A surface that mixes hydrocarbon with charge poses a double problem: a binder must cover the nonpolar side chains without leaving nearby polar groups cut off from water and short of partners. The site considered here, on the Mgl repressor and galactose ultrainduction factor of Gammaproteobacteria, is such a surface.

Target sequence: MSTINDVSRLAGVSKATVSRVLSGSRGVKEASRLAVLRAVDELNYRPNVIAQSLLSQSTGCIGVICAMDNINQTTGYLYALEKQFSQHQKHLLLRFANTRTGVMSALDELSNGLCDDVLIIGARFPLEVESENVVLIDCPEAETVNSIQFDHVFAAETACNYLASQGGGRLR

Starting minibinder, 74 residues in three helices: SESRRFLDLIAVFLSSMIGMDRVLEGRSEPIKRTLLEAGRREREARYRALGATPEELEFLANLERDAVEAVLAQ

Modelled complex:
Amino acid sequence: MSTINDVSRLAGVSKATVSRVLSGSRGVKEASRLAVLRAVDELNYRPNVIAQSLLSQSTGCIGVICAMDNINQTTGYLYALEKQFSQHQKHLLLRFANTRTGVMSALDELSNGLCDDVLIIGARFPLEVESENVVLIDCPEAETVNSIQFDHVFAAETACNYLASQGGGRLR
Amino acid sequence: SESRRFLDLIAVFLSSMIGMDRVLEGRSEPIKRTLLEAGRREREARYRALGATPEELEFLANLERDAVEAVLAQ
Repeated sequence: MSTINDVSRLAGVSKATVSRVLSGSRGVKEASRLAVLRAVDELNYRPNVIAQSLLSQSTGCIGVICAMDNINQTTGYLYALEKQFSQHQKHLLLRFANTRTGVMSALDELSNGLCDDVLIIGARFPLEVESENVVLIDCPEAETVNSIQFDHVFAAETACNYLASQGGGRLR
Repeated sequence: SESRRFLDLIAVFLSSMIGMDRVLEGRSEPIKRTLLEAGRREREARYRALGATPEELEFLANLERDAVEAVLAQ
């Protein structure tokens, strides 16, 4: 997707001039207006006047899909995470889905521009996820090239051993 | 980069805390505190290895504190 910076470079004018052309302002030289419109057409740039003026930004939303059966023990750290997100003008969008279809439906909904990234936790059924912006946690039957798989037993062994210098393990 | 790193940091926190639940179950508060501190030190090493910025480390330190409070209040 082209950006206002791409239009500016191709048209040979400032971003301010591009913005004025796209907003319909009258104080723009005809040559500049034509160059901008030609660049917009050539790049297939889809202007949204307000969005172009604000420059595209992330949504600040991180989605979490909880696919585990027992959520009581996770509430505390999910609460802590939401608290810190709120203090930093980020948002946590939480969905519960305990079936493959439910998880994939939730993922589709959260990934369509609503969330920057999505975490899927605790699925006990096959999943196939290829997105760079999706991380799977404790989903042993999932097929993916871009996930962190975490075994509760390994974490427990690490903690019990008090391994100050021995991190990780089965995080792949 | 920056977006992916932050996601990885959150994933390290969540995956470790989820694994800690079973280790902490039924233990006395002093033992829970010892285990939580060991986990915190391991996670901090991972955050730094992932390249966490000073701002991200401050976020994570506050998150770790709130999470410990929440776990011990159970």

All structures, and the direction of every change in binding, come from computation and have not been checked by experiment.

At the start, binder helix 1 lies against target Y77, L81 and F85 and the strand residues I62, L119 and I121. Helix 2 meets target T158 and Y162, and helix 3 follows the target helix from G76 to H88. Each mutant is compared with the parent sequence, meaning the best design so far.

## Mutant 1: F59S and N62S

Placing serines in helix 3, F59S and N62S, is predicted to destabilize the complex. Binder F59 packs against target Q84, F85 and H88, whereas S59 offers only a hydrogen bond to H88. Position 62 makes little contact either way, so the missing ring is the likelier cause. The parent sequence stays.

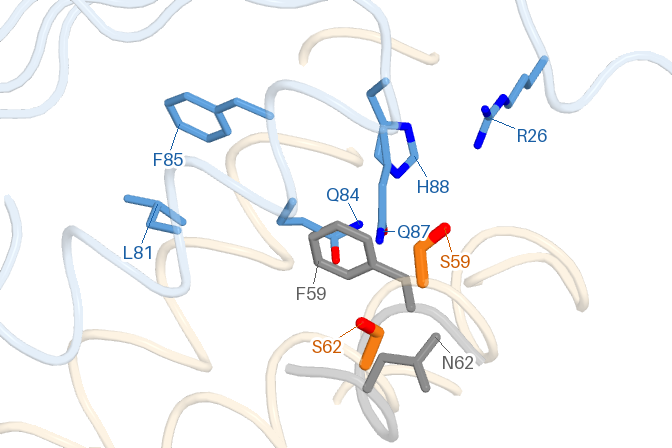
F59S and N62S, with old side chains gray, new ones orange, and target residues including Q84, F85 and H88 blue. Here and below, any dashes link polar atoms that lie close in one sampled model; only those that persist from model to model count as bonds in the text.

## Mutant 2: F59N and N62G

F59N with N62G is also predicted to destabilize the complex, and is dropped. N59 touches and hydrogen-bonds to target H88 but gives up Q84 and F85. A polar contact again seems a poor exchange for aromatic packing, although G62, which only grazes target Q84, may also loosen the helix.

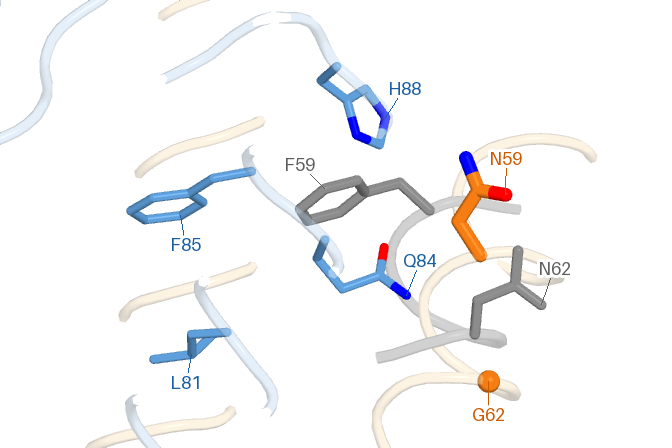
F59N and N62G beside target L81, Q84, F85 and H88.

## Mutant 3: L7I and I31E

Together, L7I and I31E are predicted to stabilize the complex, and both enter the parent sequence. In helix 1, I7 keeps leucine's contacts with target D117, L119 and V135 and adds I62, suggesting that branching nearer the backbone suits these strands. Binder D21 stops packing against target Y77. Position 31 has no lasting contact, but its contribution cannot be separated.

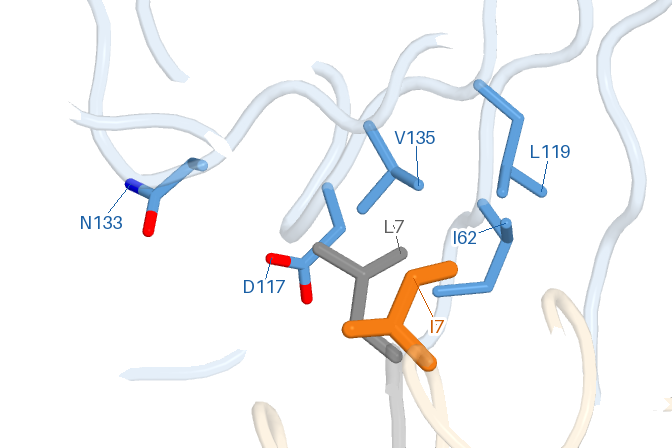
L7I among target I62, D117, L119 and V135.

## Mutant 4: D21T and R27K

The prediction for D21T with R27K is a more stable complex, so both are kept. At the end of helix 1, D21 lies against target Q73, while T21 lies against Y77. A neutral side chain with a methyl group plausibly suits that ring better than a carboxylate. Loop position 27 stays off the target. Binder S16 and A67 gain contacts with target F154 and Y77 respectively, and binder M20 leaves target A159.

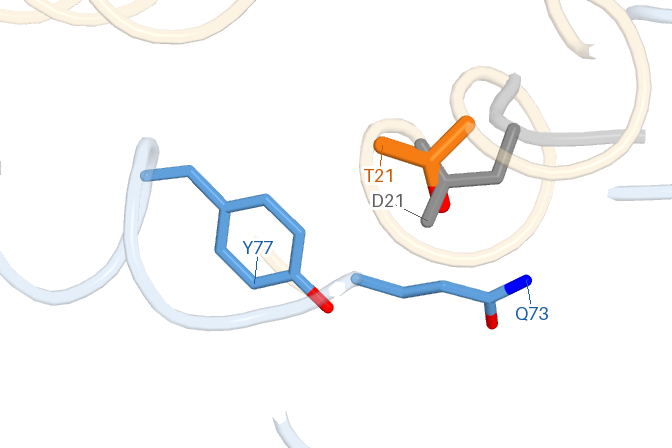
D21T near target Q73 and Y77.

## Mutant 5: L35A and A49E

Two mutations in helix 2, L35A and A49E, are predicted to stabilize the complex and are carried forward. A35 still reaches target Y162, so leucine's bulk appears unnecessary, and position 49 makes no stable contact. Binder Q74 gains a hydrogen bond to target T75, but the local contacts do not explain the improvement.

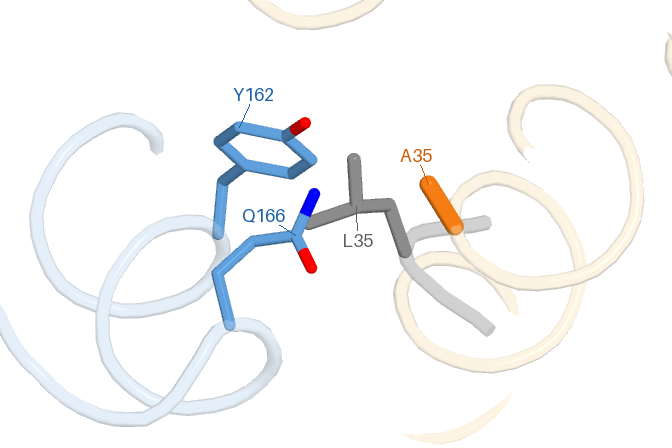
L35A next to target Y162 and Q166.

## Mutant 6: S1A and S15K

S1A plus S15K is predicted to destabilize the complex strongly, and neither is retained. Neither serine nor alanine at position 1 engages the target. In helix 1, S15 only brushes target I137 and A155, while K15 presses against I137. The cost may come from drawing a charged side chain out of water onto a nonpolar surface.

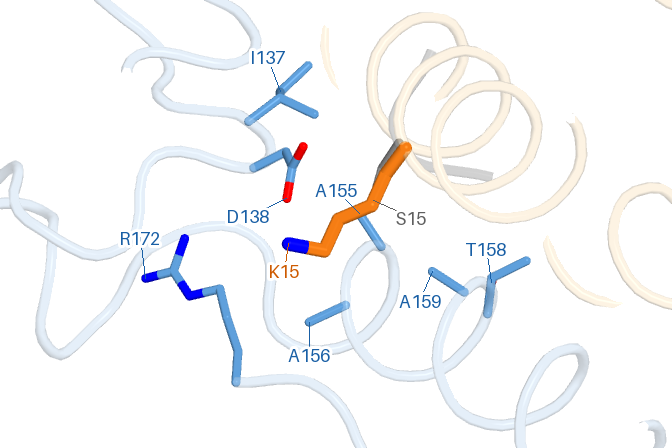
S15K with target I137, D138, A155 and their neighbors.

## Mutant 7: F13T and E25Y

A large destabilization is predicted for F13T with E25Y, leaving the parent sequence unchanged. Binder F13 loses its packing against target Y77, and loop residue E25 its hydrogen bond to target Q73, with neither replacement finding a partner. Binder L14 and I18 also shed contacts. New hydrogen bonds from binder M17 and T21 to target Y77 apparently cannot compensate, and either mutation could be responsible.

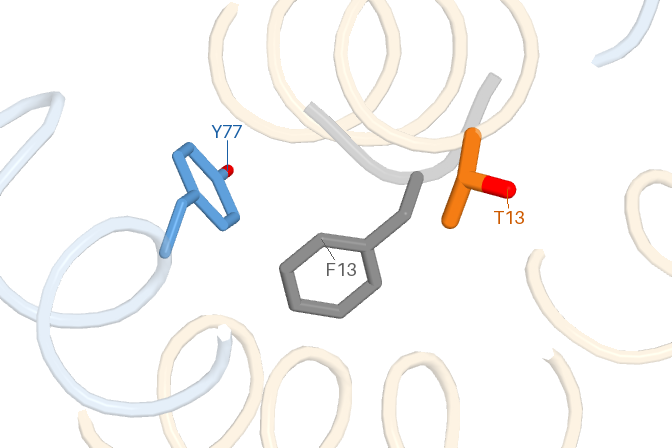
F13T beside target Y77.

## Mutant 8: L14Y and R22E

L14Y and R22E, both in helix 1, are predicted to destabilize the complex greatly and are discarded. L14 sits among target Y77, L81 and I137. Tyrosine keeps Y77 but trades the other two for L78, I121 and a hydrogen bond to target T74. E22 removes a close approach between like charges at target R124, yet forfeits arginine's salt bridge to target D138. Both the altered fit and the lost ion pair may matter.

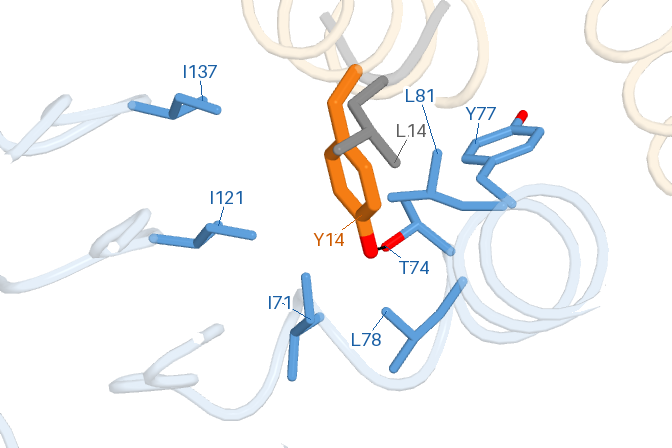
L14Y among target T74, Y77, L78, L81, I121 and I137.

## Mutant 9: R46M and F59Y

Combining R46M with F59Y is predicted to destabilize the complex sharply, so the parent sequence stands. Y59 keeps the contacts with target Q84, F85 and H88. M46 loses arginine's contact with target F154, and binder T21 leaves target Y77. The added hydroxyl may be hard to accommodate, but the contacts hardly explain so large an effect.

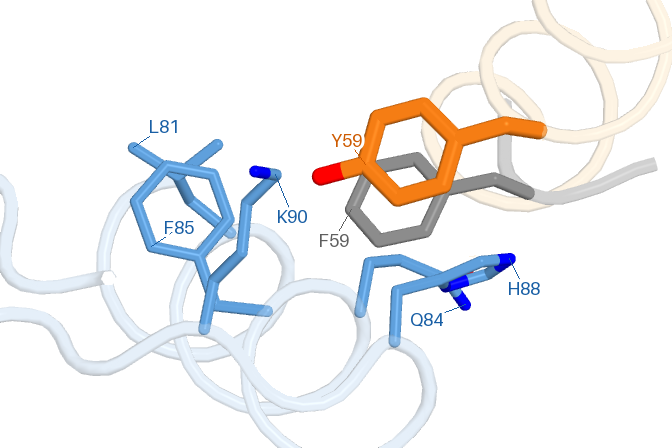
F59Y against target Q84, F85, H88 and K90.

## Mutant 10: S1K and A35Y

With S1K and A35Y, the complex is predicted to be less stable, and the pair is set aside. K1 finds no partner. Y35 rests on target L163 in place of Y162, which both leucine and alanine reach, so the ring may be too large for the original position.

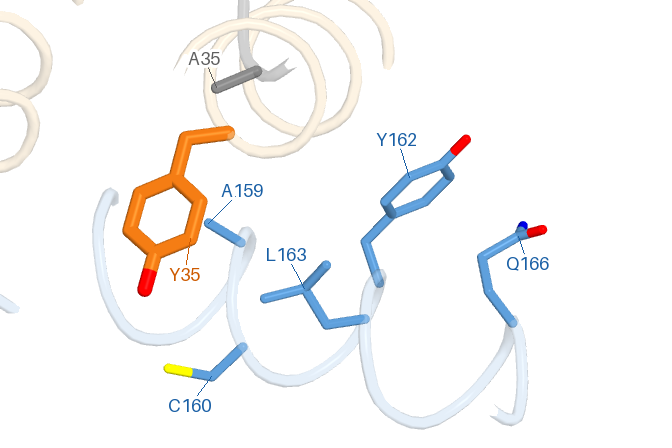
A35Y near target Y162 and L163.

## Mutant 11: S1P and R46V

S1P with R46V is predicted to stabilize the complex, giving a new parent sequence. Where serine has no steady contact, the proline ring lies against target S58 and D116, perhaps anchoring the binder's N terminus. V46 gives up target F154. That contact thus seems dispensable, which points tentatively to F59Y as the problem in mutant 9.

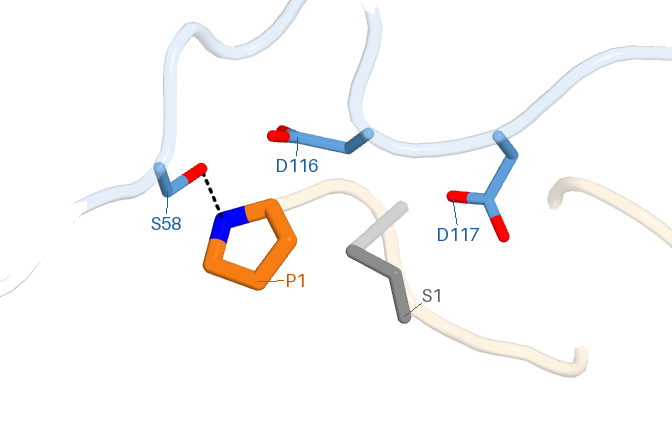
S1P beside target S58, D116 and D117.

## Mutant 12: R41L and D66R

R41L and D66R are predicted to destabilize the complex and are not kept. Position 41 stays clear of the target. In helix 3, D66 forms a salt bridge with target K83 and a hydrogen bond with Q84. R66 adds contacts with target A80 and Q87, but places a positive charge by K83, which probably outweighs them. Binder P1 also loses target D116, and binder E2 loses target I62 and its salt bridge to K90.

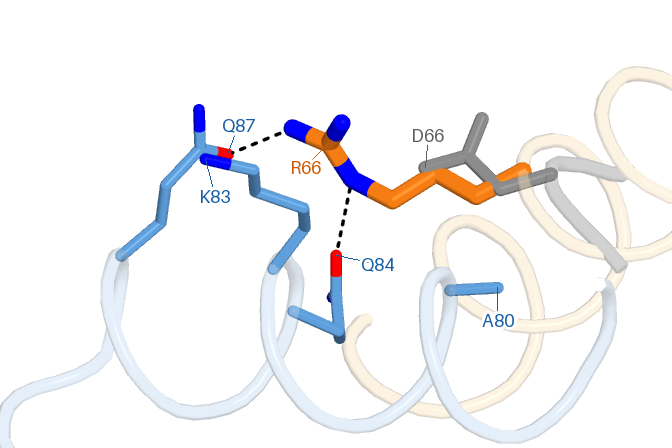
D66R with target A80, K83, Q84 and Q87.

## Mutant 13: E25Q and A67P

Strong destabilization is predicted when E25Q accompanies A67P, and both are rejected. Q25 loses the hydrogen bond to target Q73. P67 touches target A80 as well as Y77, but proline lacks a backbone amide hydrogen and probably distorts helix 3. Consistent with this, the binder shifts on the target and its N terminus loses contacts.

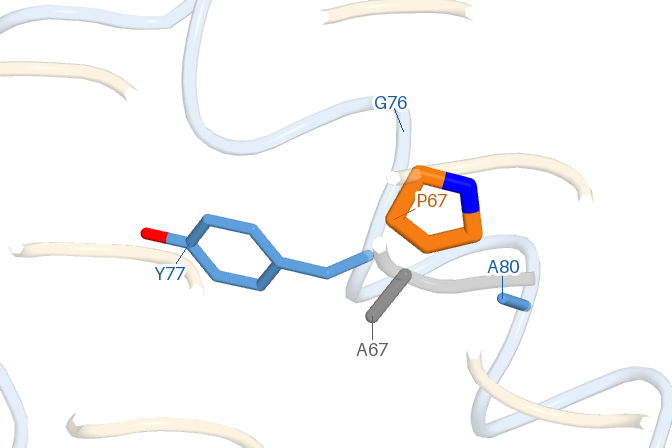
A67P next to target G76, Y77 and A80.

## Mutant 14: L14A and F59N

L14A with F59N is predicted to destabilize the complex severely, and goes no further. In the parent sequence, L14 covers target Y77, L81 and I137, and F59 covers target Q84, F85, H88 and K90. The mutant cannot be placed reliably on the target, so its contacts are unknown. Shrinking both side chains presumably removes two hydrophobic anchors.

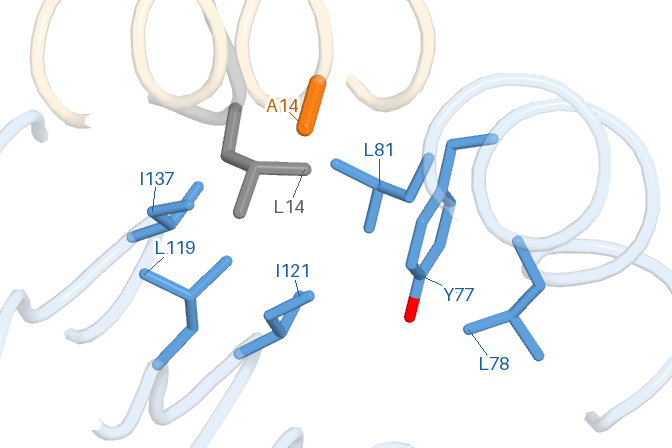
L14A with target Y77, L81, I137 and surrounding residues.

## Mutant 15: E42S and V71H

The pair E42S and V71H is predicted to make the complex far less stable and is dropped. E42 in helix 2 lies against target T158, and V71 in helix 3 against target Y77. Neither replacement holds its contact, so the binder may lose support on two helices at once.

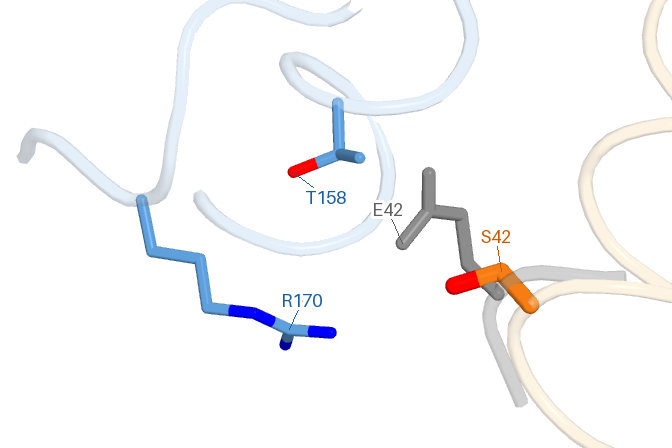
E42S near target T158 and R170.

## Mutant 16: I18L and R41A

I18L with R41A is predicted to destabilize the complex greatly, and the parent sequence is retained. In helix 1, I18 touches target M68, Y77, I121 and D138, while leucine keeps only M68 and D138. Binder P1 and E2 lose contacts too. Since position 41 is off the interface, side-chain shape at 18 is the likelier cause, though it is not tested alone.

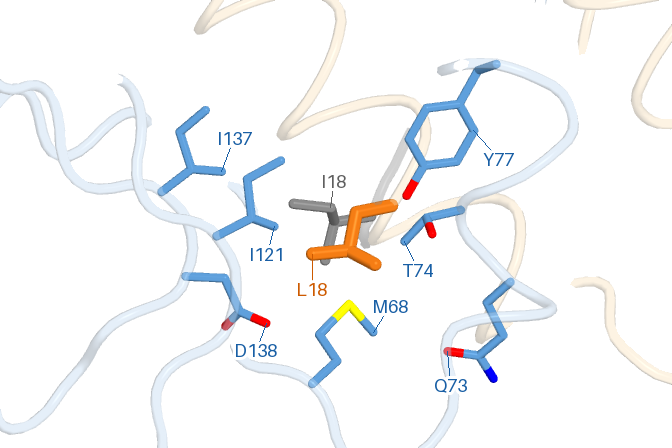
I18L among target M68, Y77, I121 and D138.

## What this target wants from a binder

The best design is mutant 11, which carries S1P, L7I, D21T, R27K, I31E, L35A, R46V and A49E. Its interface is modelled with confidence, and its complex is predicted to be far more stable than the starting one.

Final sequence: PESRRFIDLIAVFLSSMIGMTRVLEGKSEPEKRTALEAGRREREAVYRELGATPEELEFLANLERDAVEAVLAQ

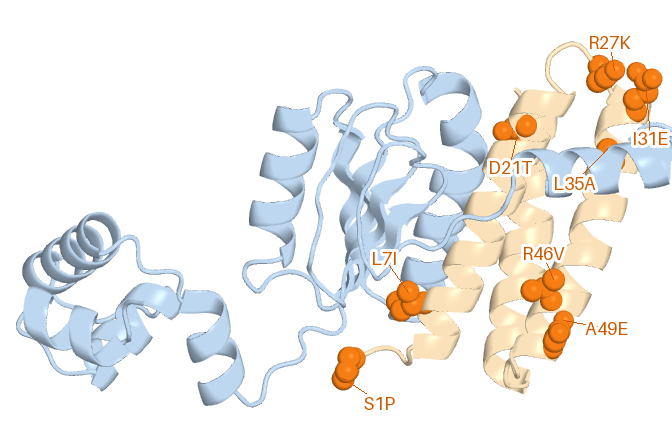
The final complex, with the target pale blue, the binder pale orange and side chains that differ from the start as orange spheres.

The predictions favor a closely fitted nonpolar face on binder helix 1: F6 and I7 toward the target strands, and F13, L14, I18 and T21 around target Y77. On helix 3 they favor phenylalanine at 59, an acid at 66 opposite target K83, and small nonpolar side chains at 67 and 71. At the binder's edges, they favor proline at 1, alanine at 35, and keeping R22, E25 and E42 for target D138, Q73 and T158 respectively.

Because the mutations come in pairs, each single-position preference is an inference. With that caution, the predictions argue against polar replacements for binder F59, lysine at 15, tyrosine at 14 or 35, charge reversal at 22 or 66, and proline within helix 3. Even isoleucine and leucine should not be assumed interchangeable: at both 7 and 18, the favored designs carry isoleucine.